Engineer: The target is a YdhG-like domain-containing protein from Actinomycetota: MPMPRRSSVDDYFDRLEEHQRPHLEQLRTLSREVAPEAREELKYNLPTYLADDGTHLWMLQNFKRHCSLRFSTEFFATQRDRVTEARFDSGAGFVKLPYDIDLPVDLLTSLMRARLGDVGAGTG

The starting minibinder is: EVEEVLGVIEAIIKTIKSKRKRRLAKRLFRRFKRKVRRLVRKAKTKEDKQRIAFEVRDMRDILLALAKGKISESVLVSQASSLIEVVDEIELN

Predicted starting complex, target first:
């Protein structure tokens, strides 16, 4: 029997290592909750959330010891101080989320909402 | 493509006026470029190459921000090192 057909994003989550799964699934749930109208697609082999016009909202990334919530570098630069104040490490466009530390749900929700506002600001 | 954006980055680095900042940028970019080229040799699909190019464009943006004076050397080191780690851990199809 072939496995039930799944979206490419479903396959990504099915292949996660067990220590990664709780964080990545929580990020997926949060993404759907904050942006229920966003398209969820596998881009660059990573779950990607897109606005109606195709603008990338954010992307989820799994790594060996941490995952990341990733935004454009221009947008993230405006938010970096909030991430630092919450005591999380970051890169140019992403917050690093160690698997052994509970997700900072309020921070992540705030970043996602700020990104949605940023993308909407360009519409006349 | 990847090689085109790598060339743009080299051009950006040459515009950095501070000798110390330029040397630092060159050192970080050399580490990044070596890892990127290793990935390009492994890339079999268009999607793989696009994944790599996405990260190379992020490095371009970091170095452009440095060249414009929008970020400090310490921010450059932090951001570039994080991106080097990202490239080191990319999984291709």

Nothing here is measured; all structures and effects on binding are model predictions.

The binder's R51 lies against target Y44 and hydrogen-bonds to its backbone, near the like-charged target R70. Binder D61 hydrogen-bonds to target T73. Do R51V and D61I together make the modelled association less stable?

Analyst: Yes, predicted stability falls, and the mutant can't be placed reliably. Neither new side chain can hydrogen-bond, which may explain it.

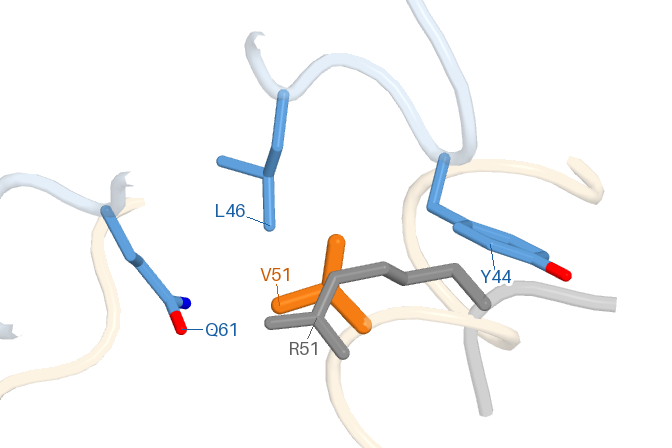
R51V near target Y44, L46 and Q61, with the old side chain gray, the new orange and the target blue. Only one of the repeated predictions is pictured each time, with dashes for its possible hydrogen bonds; the text counts only contacts that most of the models share.

Engineer: Would R51E, I62L and Q79E be expected to raise or lower binding? I62 and Q79 both touch target A92.

Analyst: Lower it, the model predicts. The pose is uncertain, so contacts offer no explanation.

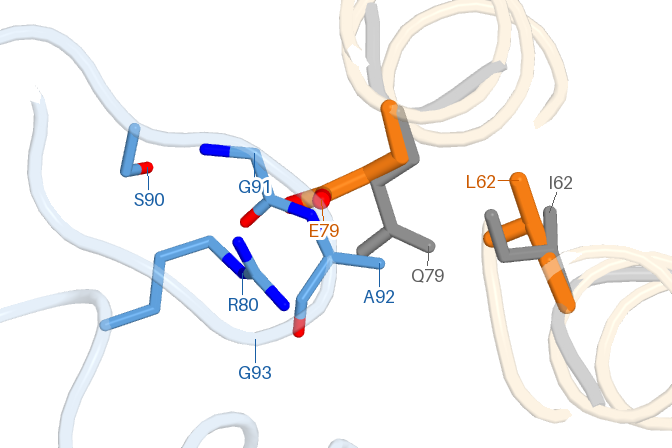
Q79E and I62L overlaid on the earlier pose, near target R80 and S90 to G93.

Engineer: E85 salt-bridges to target K96. True or false: E85F is predicted to bind less tightly.

Analyst: True, and it has no dependable pose. Phenylalanine probably leaves that lysine without a polar partner.

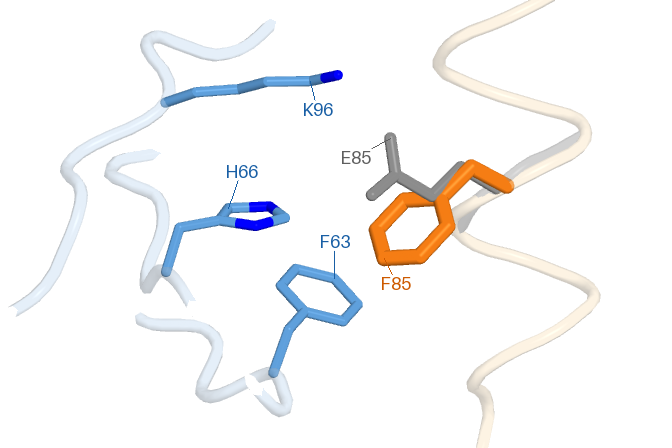
E85F overlaid on the earlier pose, near target F63, H66 and K96.

Engineer: What's the verdict on R51P with E55A? E55 salt-bridges to target R70.

Analyst: Very unfavourable: predicted binding is far weaker and placement unclear. Proline may disrupt the binder's third helix, while alanine gives up the charge pairing.

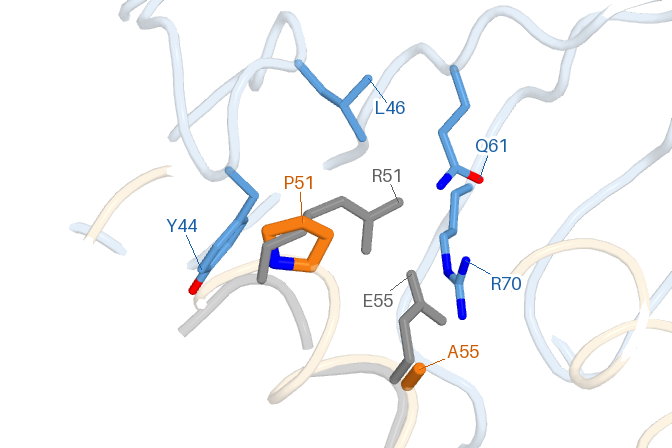
R51P and E55A overlaid on the earlier pose, near target Y44, L46, Q61 and R70.

Engineer: Do D61Q and L92S destabilize the modelled association? D61 bonds to target T73, and the loop residue L92 grazes target N45.

Analyst: Yes, in the model. The binder shifts, Q61 touches T73 without the hydrogen bond, and S92 makes no lasting contact. Either swap could be responsible.

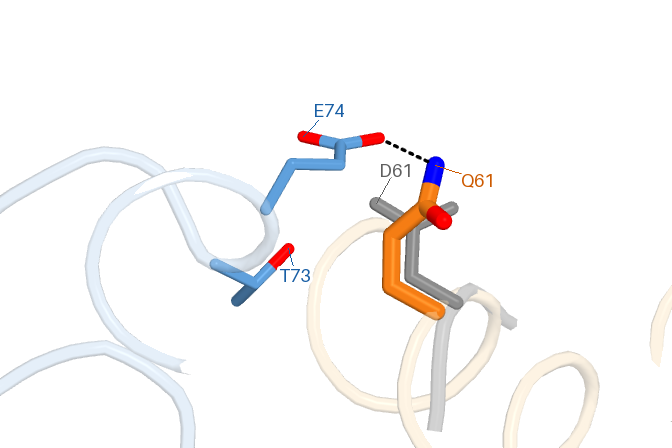
D61Q near target T73 and E74.

Engineer: I62 rests on target A92, and E89 on target F63. Would I62W with E89V be expected to raise or lower binding?

Analyst: Lower it sharply, by prediction, and no clear pose emerges. Tryptophan may be too bulky there, or the glutamate may be missed.

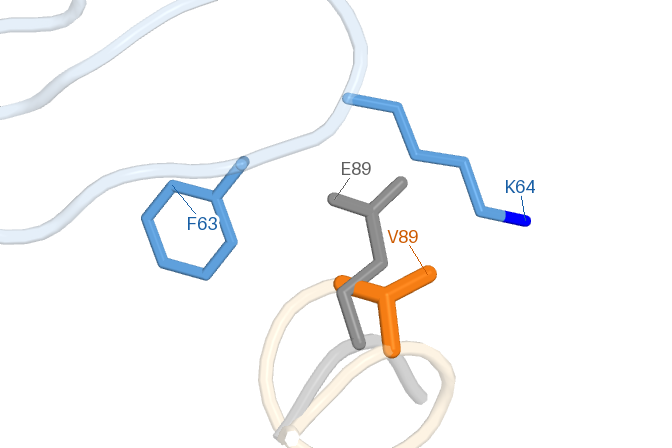
E89V overlaid on the earlier pose, near target F63 and K64.

Engineer: E47 skims target L42 to N45, and S78 skims target S90. True or false: E47R with S78R is expected to bind less tightly.

Analyst: True, by prediction. The placement is unreliable, and such faint original contacts don't explain the loss.

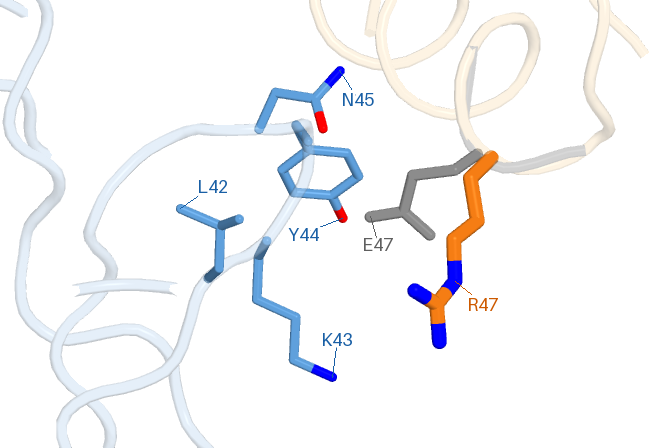
E47R overlaid on the earlier pose, near target L42 to N45.

Engineer: What's the verdict on F54I, V86E and N93S? F54 contacts target Y44, M59 and R70, V86 meets target F63 and F94, and N93 hydrogen-bonds to target N45.

Analyst: Favourable: predicted binding improves, making this mutant the baseline. I54 keeps Y44 and R70, E86 keeps both rings and adds hydrogen bonds to target H66 and S68, and S93 lets go. This mutant alone can't show which swap helps.

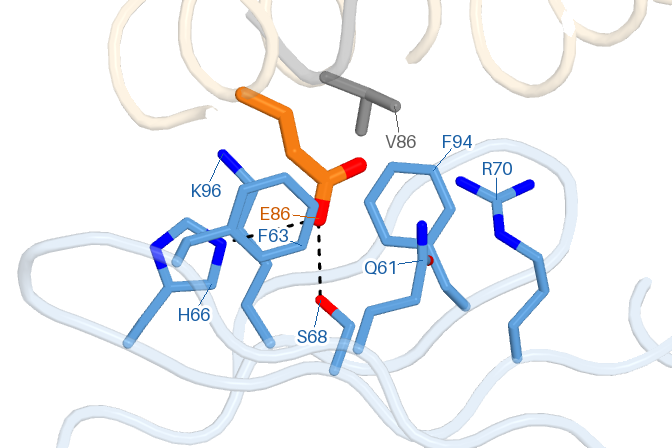
V86E near target F63, H66, S68 and F94.

Engineer: Here R51 touches target L46 and bonds to the backbone of target N62, while Q50 and D61 only brush target Y44 and T73, respectively. Do Q50N, R51N and D61E make the predicted association less stable?

Analyst: Yes, the model finds it less stable. N50 and E61 sit closer against those partners, and binder E89 gains a bond to target H66. But N51 hardly touches the target, perhaps lacking arginine's reach.

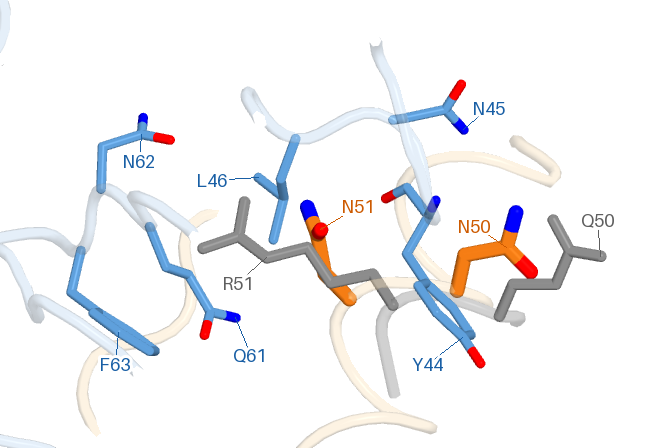
R51N and Q50N near target Y44, L46 and N62.

Engineer: E86 sits against target F63 and F94 and bonds to target H66 and S68. Would E86V be predicted to raise or lower binding?

Analyst: Raise it, the model suggests, so the baseline returns to valine. V86 nestles against target F63, F94 and K96; binder Q79 also reaches target R80, and binder E91 reaches F63. Burying a charge beside aromatic rings probably costs more than the hydrogen bonds repay. The earlier gain therefore seems to come from F54I, N93S or both.

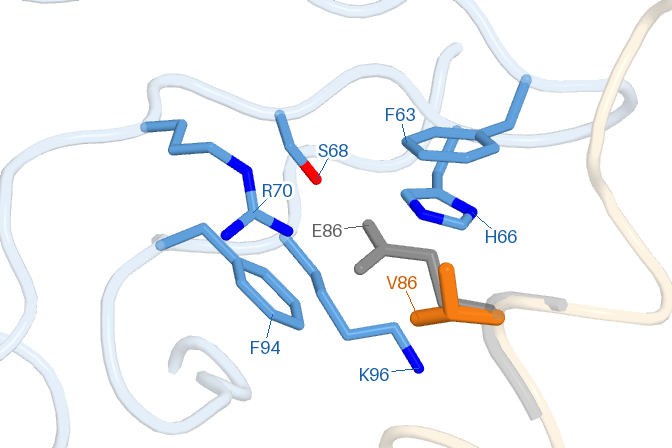
E86V near target F63, F94 and K96.

Engineer: D61 has no stable partner in this baseline. True or false: D61N is expected to bind less tightly.

Analyst: False; predicted binding is roughly equal, and D61 stays. N61 finds no partner either, so the charge seems to matter little here. The binder's Q79 and V86 lose touch with target R80 and K96, respectively.

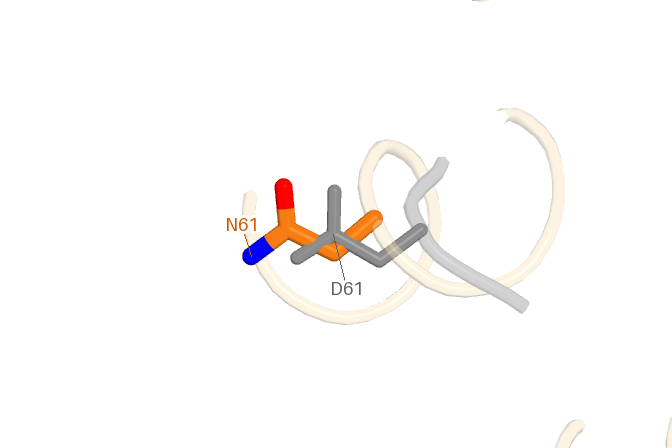
D61N, with no target residue close enough to draw.

Engineer: What's the verdict on R51I with E85Q? R51 engages target L46 and N62, and E85 pairs with target K96.

Analyst: Strongly unfavourable, with far weaker computed binding. I51 only grazes target Y44 and Q61, Q85 scarcely meets K96, and binder E55 loses its bond to Q61. New bonds from binder D61 to target T73 and binder S82 to K96 apparently can't compensate.

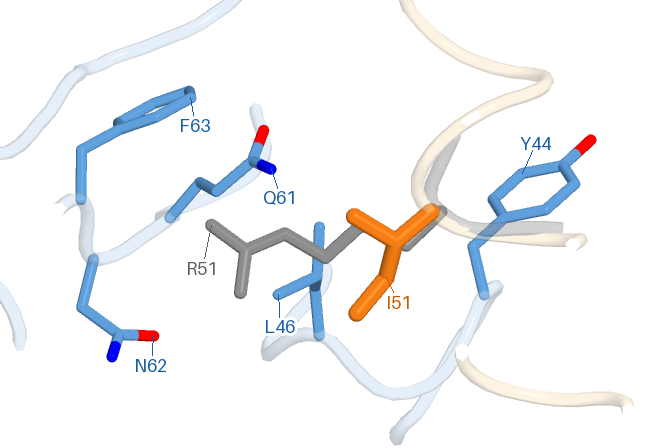
R51I near target Y44, L46, Q61 and N62.

Engineer: Does E85Q with I62V make the modelled association less stable? E85 has its salt bridge, and I62 rests on target A92.

Analyst: No, predicted stability rises greatly, and both swaps join the baseline. Q85 hydrogen-bonds to target K96 and V62 keeps A92. Binder D58 now touches target G91 and A92, bonding to A92's backbone, though binder Q79 and S82 lose some contacts. The smaller valine may let that target loop come closer, but neither swap is tested alone.

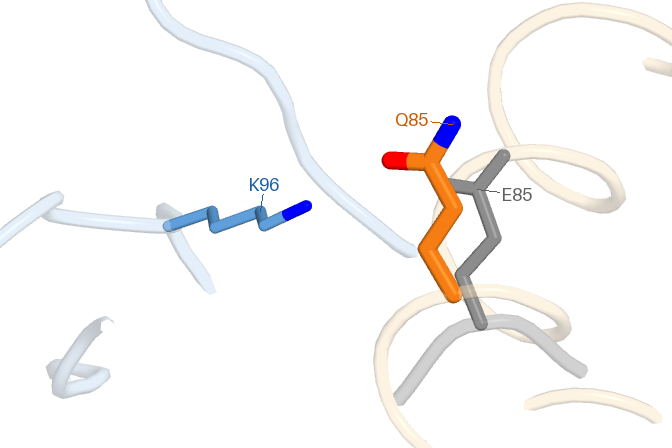
E85Q beside target K96.

Engineer: I54 lies against target Y44 and R70. Would I54K be expected to raise or lower binding?

Analyst: Lower it greatly, the model suggests. K54 touches target Y44 and M59 but puts a positive charge beside R70. Repulsion probably drives the accompanying shift, which brings binder R51 near R70 too and pulls binder D58 off target G91 and A92.

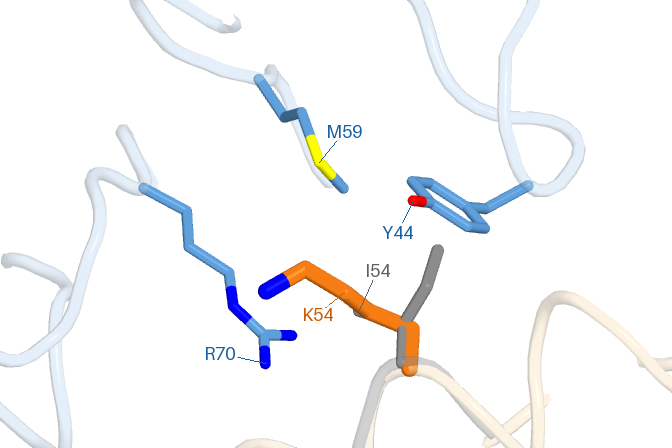
I54K near target Y44, M59 and R70, with the old binder overlaid on the new pose.

Engineer: E89 now touches target F63, bonds to the backbones of target K64 and R65, salt-bridges to R65 and hydrogen-bonds to target H66. True or false: E89W is predicted to bind less tightly.

Analyst: True, far less tightly in the prediction, with no trustworthy pose. A bulky, uncharged ring presumably can't sustain that polar network.

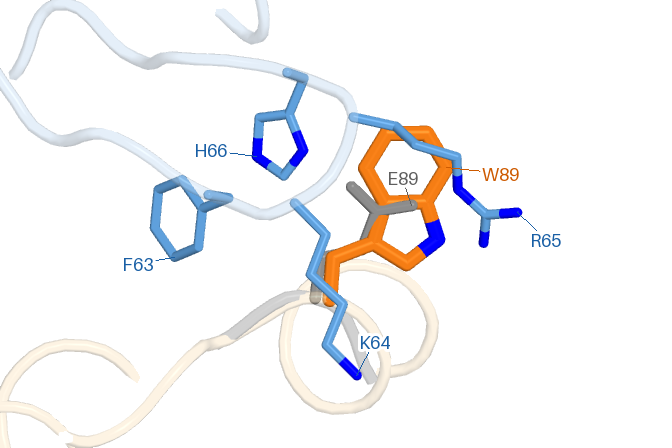
E89W overlaid on the earlier pose, near target F63 to H66.

Engineer: What's the verdict on E55R, R57S and I71F? E55 bonds to target Q61, touches target F63 and salt-bridges to target R70. R57 and I71 merely brush target Y44 and R80, respectively.

Analyst: Very unfavourable, with much weaker predicted binding. The binder docks differently: R55 meets target Y44 and N45, while S57 and F71 hold no contact. Reversing the charge facing R70 is a plausible cause.

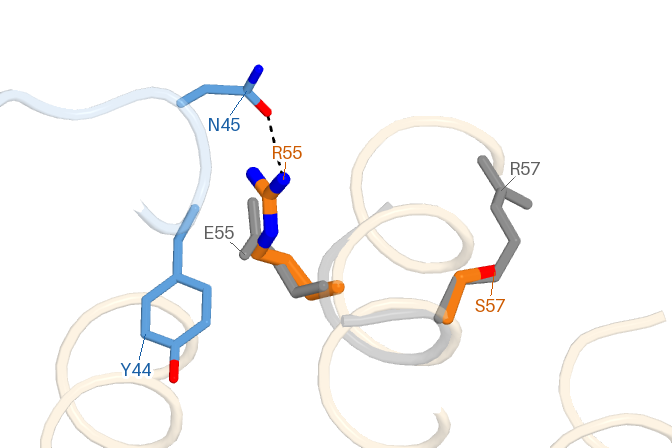
E55R and R57S near target Y44 and N45, with the old binder overlaid on the new pose.

Engineer: Do E47V, E55I and Q79V destabilize the modelled association? E47 touches target N45, E55 pairs with target R70, and Q79 bonds to the backbone of target G91.

Analyst: Yes, severely, by prediction. In a different pose, V47 skims target M1 and M3, I55 has no steady partner, and V79 lands on target Y44 and M59. Losing polar anchors may free the binder to wander.

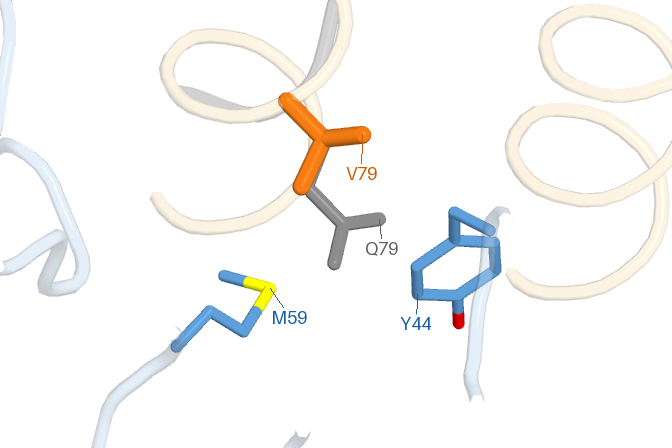
Q79V near target Y44 and M59, with the old binder overlaid on the new pose.

Engineer: Which design comes out best, and what does this target want?

Analyst: The one carrying F54I, I62V, E85Q and N93S, with a confidently modelled interface and far better predicted binding than the start: EVEEVLGVIEAIIKTIKSKRKRRLAKRLFRRFKRKVRRLVRKAKTKEDKQRIAIEVRDMRDVLLALAKGKISESVLVSQASSLIQVVDEIELS

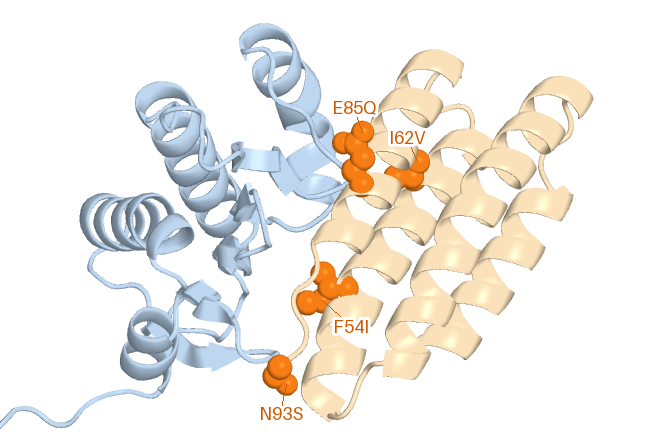
The whole final complex, target pale blue and binder pale orange, with changed side chains as orange spheres.

The predictions favour an interface built on the binder's third and fourth helices. Acidic E55 and D58 flank target R70, with D58 also bonding to the backbone of target A92 and G93. E89 engages target F63 to H66. Long, polar R51 reaches the backbone of target N62; every mutant replacing it fares worse, though always alongside other swaps.

Compact hydrophobic side chains suit the other main sites: I54 against target Y44 and R70, V62 against target A92, and V86 against target F63 and F94. Position 85 appears to need a polar partner for target K96, though not necessarily a charged one.

The predictions argue against positive charge facing R70, glutamate at 86, and aromatic rings at 85 or 89.